Side-chain replacements in an antibody Fv directed at a Montyvirus minor tail protein

The starting design was an antibody Fv of 223 residues, modelled against a helical surface of the minor tail protein from Montyvirus. The target sequence may represent just one domain of that protein. All structures and binding outcomes described here were computed rather than measured.

Target sequence: MIRTALMNVGKLFEDRNKRVLDLFEQRLIDLAVDSRAQLSTAEADMRDASRNSGSKVKIEKAMEEYEIRKATIKVVDGLIGDLNAIMQRVHLGG

Starting design: VH: QVQLQESGPGLVKPSETLSLTCTVSGFSVSSYAGHWVRQAPGKGLEWLGVINTRGSTAYNTPFTSRLTISVDTSKNQFSLKLSSVTAADTAVYYCARSKLTEFDHWGQGTLVTVSS VL: EIVLTQSPDFQSVTPKEKVTITCRASQSIKLALHWYQQKPDQSPKLLIKHASELESGIPSRFSGSGSGTDFTLTINSLEAEDAATYYCQQVYTVLATFGQGTKLEIK

Modelled complex:
Amino acid sequence: MIRTALMNVGKLFEDRNKRVLDLFEQRLIDLAVDSRAQLSTAEADMRDASRNSGSKVKIEKAMEEYEIRKATIKVVDGLIGDLNAIMQRVHLGG
Amino acid sequence: QVQLQESGPGLVKPSETLSLTCTVSGFSVSSYAGHWVRQAPGKGLEWLGVINTRGSTAYNTPFTSRLTISVDTSKNQFSLKLSSVTAADTAVYYCARSKLTEFDHWGQGTLVTVSS
Amino acid sequence: EIVLTQSPDFQSVTPKEKVTITCRASQSIKLALHWYQQKPDQSPKLLIKHASELESGIPSRFSGSGSGTDFTLTINSLEAEDAATYYCQQVYTVLATFGQGTKLEIK
Repeated sequence: MIRTALMNVGKLFEDRNKRVLDLFEQRLIDLAVDSRAQLSTAEADMRDASRNSGSKVKIEKAMEEYEIRKATIKVVDGLIGDLNAIMQRVHLGG
Repeated sequence: QVQLQESGPGLVKPSETLSLTCTVSGFSVSSYAGHWVRQAPGKGLEWLGVINTRGSTAYNTPFTSRLTISVDTSKNQFSLKLSSVTAADTAVYYCARSKLTEFDHWGQGTLVTVSS
Repeated sequence: EIVLTQSPDFQSVTPKEKVTITCRASQSIKLALHWYQQKPDQSPKLLIKHASELESGIPSRFSGSGSGTDFTLTINSLEAEDAATYYCQQVYTVLATFGQGTKLEIK
């Protein structure tokens, strides 16, 4: 879906549509950076819970949050990787 | 007319904090991610970190404990602070912006020397 | 950590020759590689994006190829103004890294 939308935008468009594509690219980078910041926070929380001899429940919650952020990063990195490949095809006519 | 320009002190004493500002024009810091890159004399490029349009940051691993990147949207600026500097932090510091992932515009660079 | 290794570190070349610079990634980065040119006392300048796409305003004698772990920057018929240091950059994640650089000098 996202790959198809970007290919269509790139194939059809002039300078105006390059601005729309730039905005989309920036939102995706925003998500990637946000995800990394959230992972860093979750990692610190996991270490703090373990170091402070937290309850089993606290440790398990911290580990769950860490795994959620880690999985999110894999998805977002995959999307950026796919977009890099799509961008090459979109611009090869140049 | 996209332009980026680094500013700040060119000399910093060891153990102090290196502080630089990137002033941008031709685009808004709210619309593009900002990056810091440095280059020690005679050496290669080293990526330091990124700040996104929402103010979230990600840092290169060796710098996570010493580096802070921040943004001031009202001044259209983003900034770098690197604490506890040593001579190894002597470098030319560049700011840059990225579209998706490519750094298409760079500042001219500013040399920061760490010396007593 | 994704490490990029460029070859050669340095090359002295004659004008009009074809020049090839390589960049090898420590793991697959698919097409997430950019090339930059840096002339003495200047900022880096984007040449090639997404492994093979020429940036606007860059002469057609520059080209890029490769995917996965092995990438190549080619300069067909070198010009004197191409004397510079060239860097590859991986952007497979937002935690970007640069190769160590390849310096080209003109004989």

Numbering runs sequentially along each chain and follows no antibody scheme. Binder residues are marked HC (heavy chain) or LC (light chain), and numbered residues without either mark belong to the target.

The HC loops lay mainly along the target stretch from Asp22 to Arg36, where HC Asn52, HC Thr53, HC Arg54 and HC Ser56 formed a polar network around Asp30 and Asp34. The LC loops mostly covered a second stretch, from Asp77 to His91. HC Leu100, in CDR-H3, touched both.

The design carrying HC leucine 100 to phenylalanine was predicted to outperform the starting design in binding the target, and became the running best. Leucine had rested against Glu25, Ile29, Leu83 and Asn84. Phenylalanine kept those contacts and also reached Ile80, suggesting that the larger ring better filled the mostly hydrophobic surface between the two stretches.

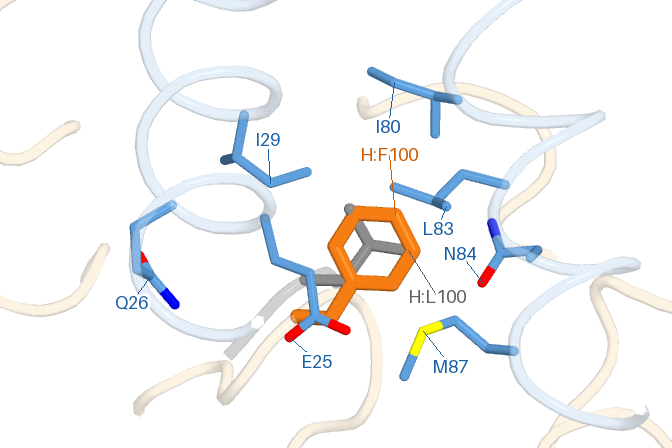
HC leucine 100 (gray) to phenylalanine (orange), with target residues including Glu25, Ile29, Ile80, Leu83 and Asn84 in blue. Here and below, any dashes link polar atoms that lie close in one sampled model; the text follows the consensus of the predictions, so the two can differ.

In the modelled complex, the LC serine 52 to alanine design bound about as favorably as the running best, and was not retained. Serine had formed a hydrogen bond with Gln88, which alanine only grazed. That bond apparently contributed little, as can happen when water is an equally good partner.

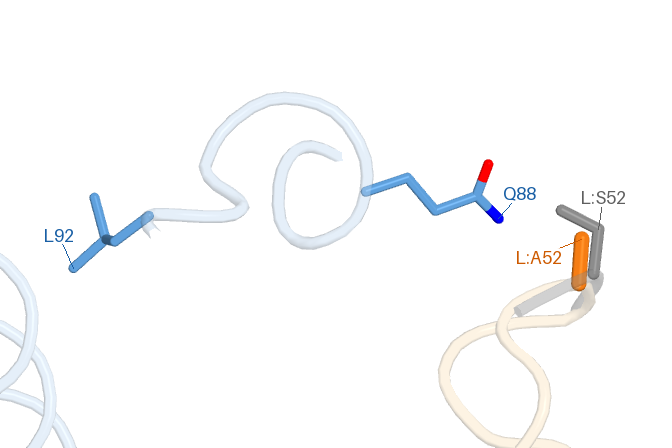
LC serine 52 to alanine, beside target Gln88 and Leu92.

The design combining HC alanine 58 to tyrosine with LC tyrosine 92 to alanine was a far weaker predicted binder than the running best, and was set aside. HC Ala58 had lain against Arg36, and LC Tyr92 against Gly81. The variant could not be placed reliably on the target, so its contacts were unknown. Crowding near Arg36 and loss of cover over Gly81 were both plausible, but neither replacement could be singled out.

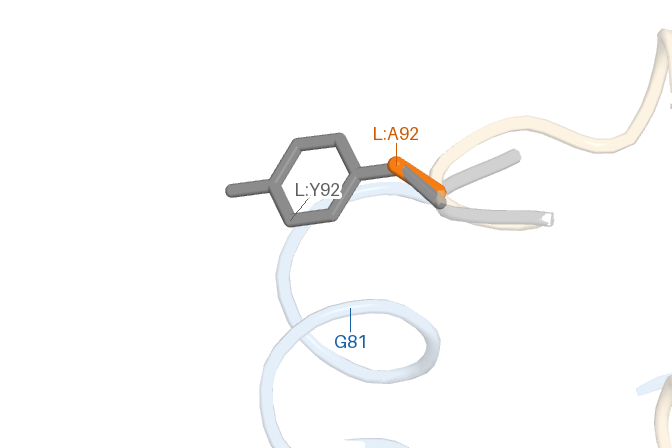
LC tyrosine 92 to alanine near target Gly81, with the variant overlaid on the earlier design's pose.

According to the structural model, LC glutamate 53 to valine increased binding, and this design became the running best. Glutamate had touched and hydrogen-bonded to His91. Valine lay against Gln88, His91 and Leu92, and LC Lys49 also met His91. At Gln26, a backbone hydrogen bond from HC Ser31 appeared, while one from HC Lys99 and a contact from HC Tyr32 were lost. A compact nonpolar side chain seemed to suit the patch around Leu92 better than a carboxylate.

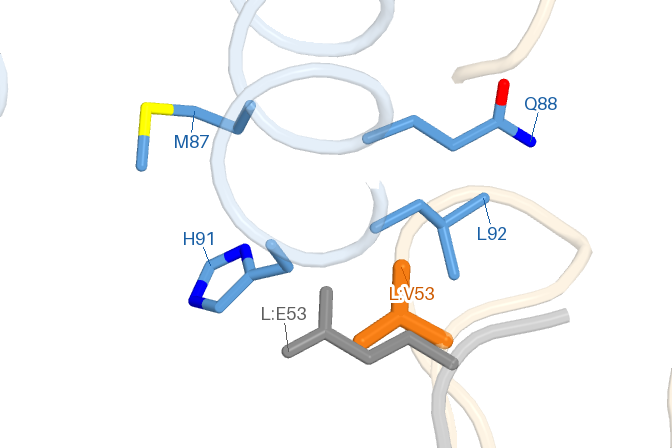
LC glutamate 53 to valine, with target Met87, Gln88, His91 and Leu92.

The design carrying LC leucine 95 to methionine roughly matched the running best in predicted binding, and was not kept. Both side chains leaned on Arg36, apparently offering it similar nonpolar surfaces. Elsewhere, LC His50 gained packing against Asn84, and HC Arg54 approached the similarly charged Arg27.

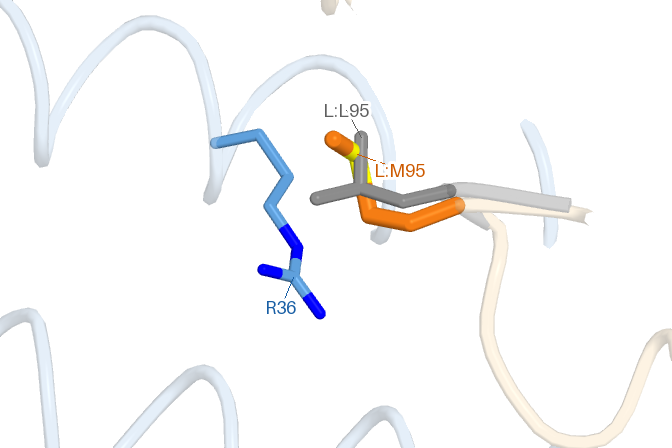
LC leucine 95 to methionine, next to target Arg36.

In the modelled complex, the HC phenylalanine 100 to isoleucine design bound far less favorably than the running best, so phenylalanine stayed. In the running best, the ring contacted Glu25, Ile29, Ile80, Leu83, Asn84 and Met87. Isoleucine lost Ile29, Ile80 and Asn84. Hydrophobicity alone therefore seemed insufficient, probably because a smaller side chain branching close to the backbone could not span the same surface.

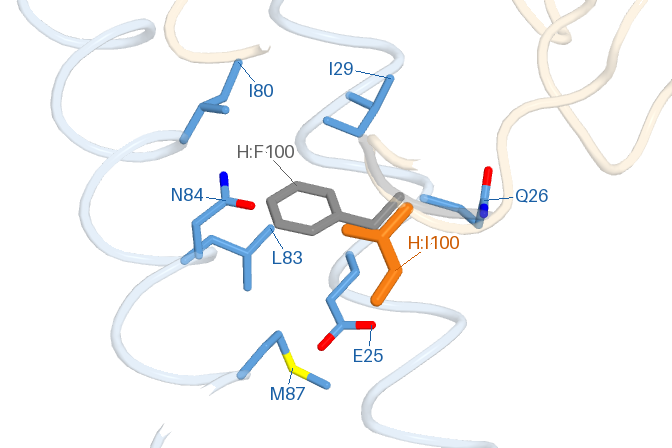
HC phenylalanine 100 to isoleucine, among target Glu25, Ile29, Ile80, Leu83, Asn84 and Met87.

Set against the running best, the design pairing HC serine 56 to threonine with LC serine 52 to alanine was a stronger predicted binder, and both replacements were carried forward. Threonine preserved serine's contacts with Val33 and Asp34, including the hydrogen bond to Asp34, while adding a methyl group. Alanine exchanged a hydrogen bond to Gln88 for packing. LC Tyr92 also reached Asp77, HC Ala58 left Arg36, and HC Lys99 no longer sat near the like charge of Lys18. The alanine alone had been neutral, which hinted at a role for threonine, but that comparison preceded LC Val53 and threonine was never tested alone.

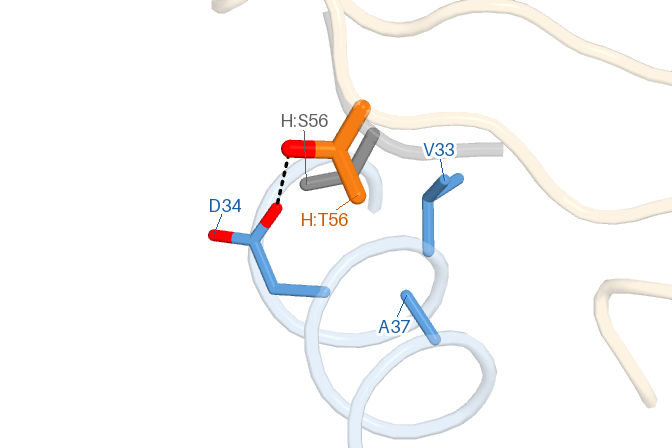
HC serine 56 to threonine, with target Val33, Asp34 and Ala37.

According to the structural model, LC leucine 31 to alanine left binding essentially unaffected, and the running best stood. Alanine still touched Ala85 and Gln88, so leucine's bulk appeared dispensable. The backbone of LC Gly66 gained a hydrogen bond to Gln88, perhaps offsetting the contacts that LC Val53 lost with Gln88 and Leu92 and that LC Lys49 lost with His91.

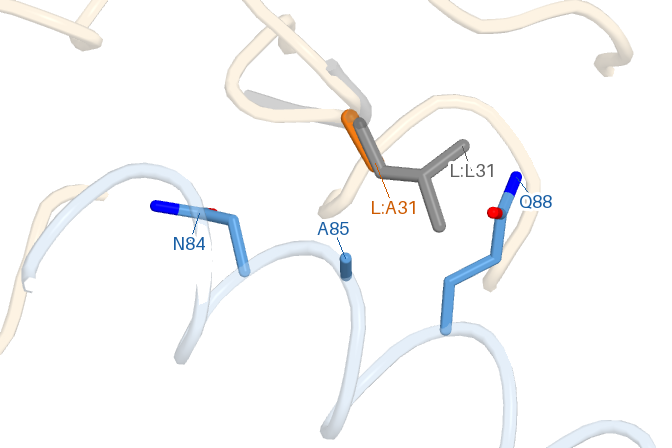
LC leucine 31 to alanine, near target Asn84, Ala85 and Gln88.

The design carrying LC valine 53 to leucine was predicted to underperform the running best, and was dropped. Leucine met Gln88, His91 and Leu92 just as valine had, so its own contacts did not explain the decline. The longer side chain may have shifted the binder, since contacts were lost between LC Lys49 and His91, HC Lys99 and Asp22, and HC Ser31 and Gln26.

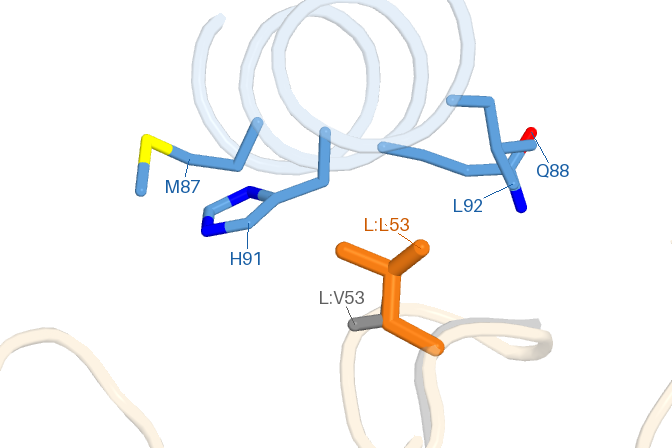
LC valine 53 to leucine, with target Met87, Gln88, His91 and Leu92.

In the modelled complex, the design with LC lysine 30 to histidine and LC tyrosine 92 to arginine bound about as favorably as the running best, and neither replacement was kept. Lysine had formed a salt bridge with Asp82, hydrogen-bonded to the Gly78 backbone and touched Gly81, whereas histidine made no persistent contact. Arginine kept tyrosine's contact with Gly81 and replaced its packing against Asp77 with a hydrogen bond to that residue's backbone. The effects may have cancelled, or both may have been small.

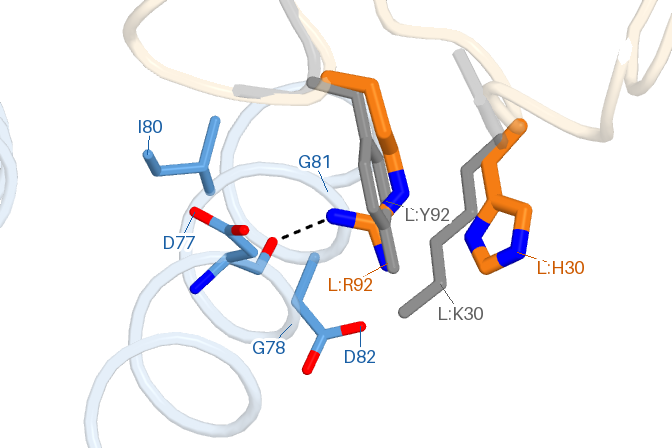
LC lysine 30 to histidine and LC tyrosine 92 to arginine, with target Asp77, Gly78, Gly81 and Asp82.

The HC threonine 57 to valine design was predicted to be an equivalent binder to the running best, and was not adopted. These similarly shaped side chains both only skirted Val33 and Ala37, which probably left little to gain from exchanging a hydroxyl for a methyl group.

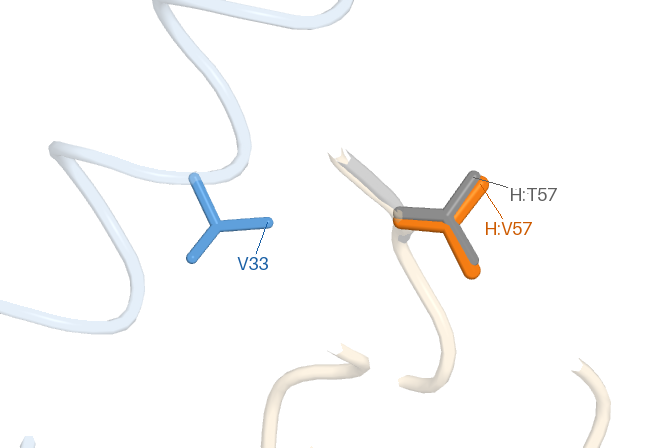
HC threonine 57 to valine, near target Val33.

According to the structural model, HC lysine 99 to serine left binding about the same, and lysine was retained. Lysine had lain against Asp22 and Gln26, while serine hydrogen-bonded to Gln26 through its own backbone. HC Ser31 and HC Thr53 lost contacts with Gln26, but HC Phe100 reached Leu28 and LC Val94 reached Val33. A positive charge near Asp22 thus appeared unnecessary.

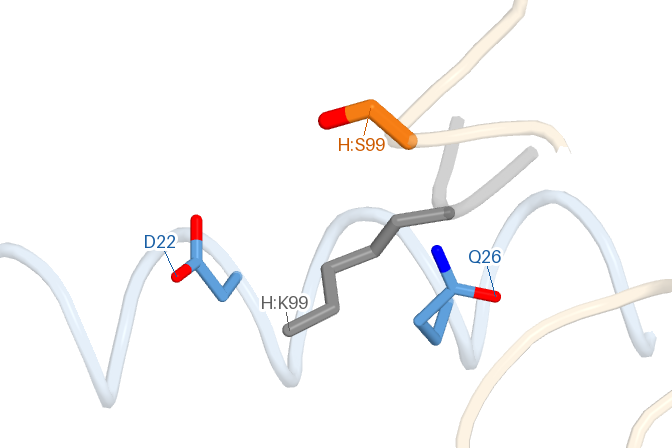
HC lysine 99 to serine, beside target Asp22 and Gln26.

The design carrying LC alanine 32 to glutamine and LC valine 53 to phenylalanine fell below the running best in predicted binding, and was discarded. Alanine had fitted against Asn84, whereas glutamine only brushed Ile80, Gly81 and Asn84. Phenylalanine kept valine's contact with Gln88 but lost His91 and Leu92, and HC Phe100 lost Asn84. Either larger side chain could have disturbed the fit.

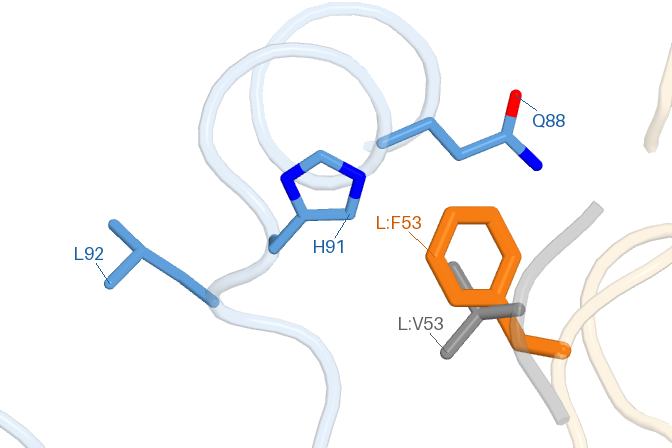
LC valine 53 to phenylalanine, with target Gln88, His91 and Leu92.

In the modelled complex, the design with HC threonine 53 to asparagine and HC phenylalanine 100 to asparagine bound far less favorably than the running best, and was not kept. Threonine had touched Gln26 and hydrogen-bonded to Asp30 through both side chain and backbone, but its replacement made only glancing contact with Arg27 and Asp30. HC Asn52 and HC Arg54 also lost interactions with Asp30. HC Asn100 touched and hydrogen-bonded to Glu25 but gave up Ile29, Ile80, Leu83 and Asn84. Because the polar network and the hydrophobic packing suffered together, the loss could not be apportioned.

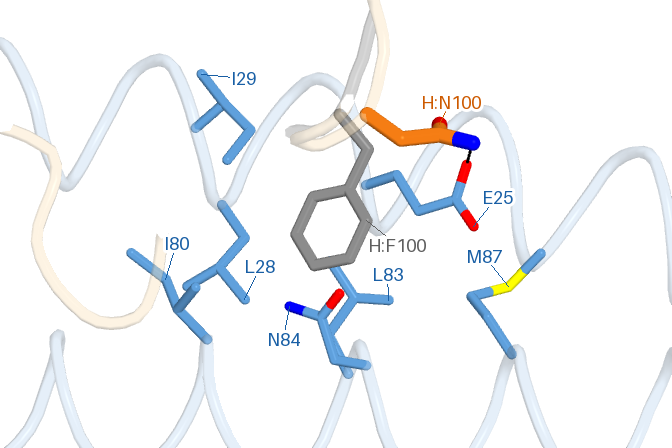
HC phenylalanine 100 to asparagine, among target Glu25, Ile29, Ile80, Leu83 and Asn84.

Set against the running best, the LC leucine 31 to valine design was an equivalent predicted binder, and leucine stayed. Valine kept Ala85 and Gln88 and added Asn84, although hydrogen bonds from HC Thr101 to Asn84 and from HC Ser31 to Gln26 disappeared. Together with the alanine result, this suggested a position tolerant of nonpolar side chains of several sizes.

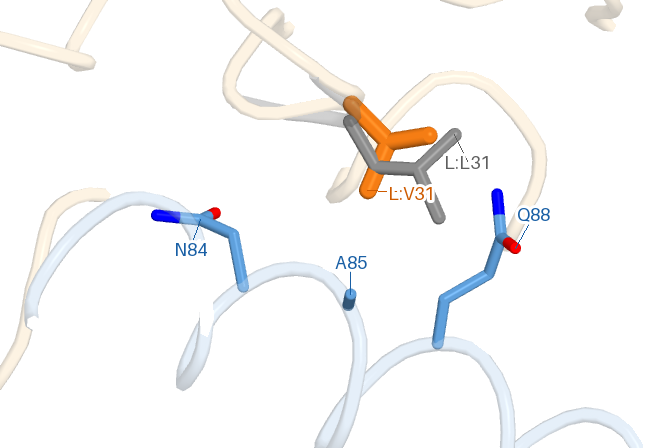
LC leucine 31 to valine, near target Asn84, Ala85 and Gln88.

According to the structural model, HC threonine 57 to asparagine made no appreciable difference to binding, and the running best was unchanged. Like threonine and valine, asparagine scarcely reached Val33 and Ala37, consistent with a position at the rim of the interface.

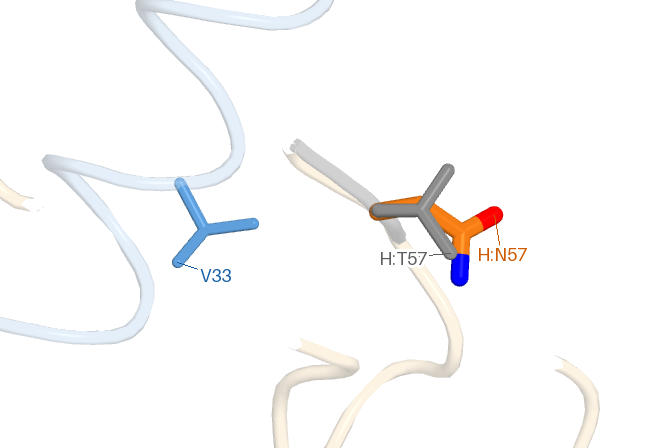
HC threonine 57 to asparagine, near target Val33.

The design carrying LC alanine 52 to aspartate was predicted to underperform the running best by a wide margin, and was set aside. Aspartate kept alanine's packing against Gln88 and added a hydrogen bond to it, while HC contacts around Asp22 and Gln26 rearranged. The local contacts did not account for the loss. Since serine had bonded to Gln88 without such a penalty, the likelier cause was aspartate's extra bulk or the cost of partly burying its charge.

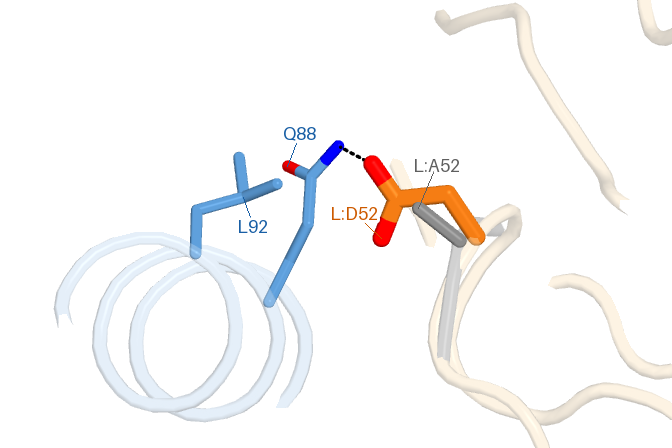
LC alanine 52 to aspartate, beside target Gln88 and Leu92.

The best design overall combined HC serine 56 to threonine, HC leucine 100 to phenylalanine, LC serine 52 to alanine and LC glutamate 53 to valine. Its predicted binding ranked far above that of the starting design, and its interface was modelled with confidence.

Final design: VH: QVQLQESGPGLVKPSETLSLTCTVSGFSVSSYAGHWVRQAPGKGLEWLGVINTRGTTAYNTPFTSRLTISVDTSKNQFSLKLSSVTAADTAVYYCARSKFTEFDHWGQGTLVTVSS VL: EIVLTQSPDFQSVTPKEKVTITCRASQSIKLALHWYQQKPDQSPKLLIKHAAVLESGIPSRFSGSGSGTDFTLTINSLEAEDAATYYCQQVYTVLATFGQGTKLEIK

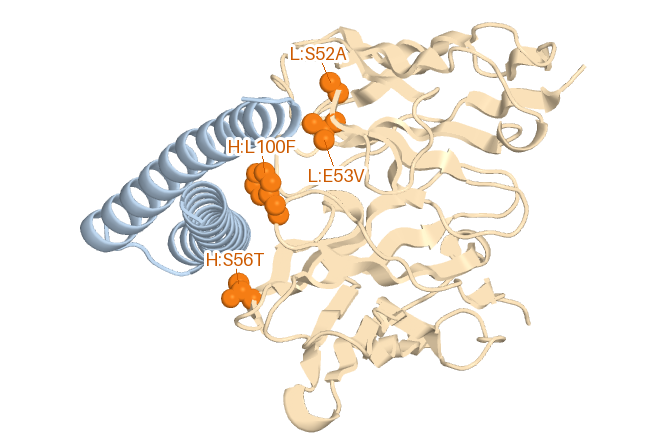
The whole final complex, with the target in pale blue, the binder in pale orange and the side chains that differ from the start as orange spheres.

Taken together, the predictions favored an aromatic ring at HC 100, reaching from Glu25 and Ile29 across to Ile80, Leu83 and Asn84. They favored keeping the hydrogen bond donors and positive charge that HC Asn52, HC Thr53, HC Arg54 and HC Thr56 presented to Asp30 and Asp34, although these were not tested individually. Against Gln88, His91 and Leu92, they preferred compact, uncharged side chains, namely valine at LC 53 and alanine or serine at LC 52. HC 57, HC 99, LC 31 and LC 95 tolerated the alternatives tried.

The predictions argued against smaller aliphatic side chains at HC 100, acidic ones at LC 52 or LC 53, and side chains larger than valine at LC 53. Added bulk at HC 58 or LC 32, alanine at LC 92 and asparagine at HC 53 or HC 100 also warranted caution, though each was seen only alongside another replacement.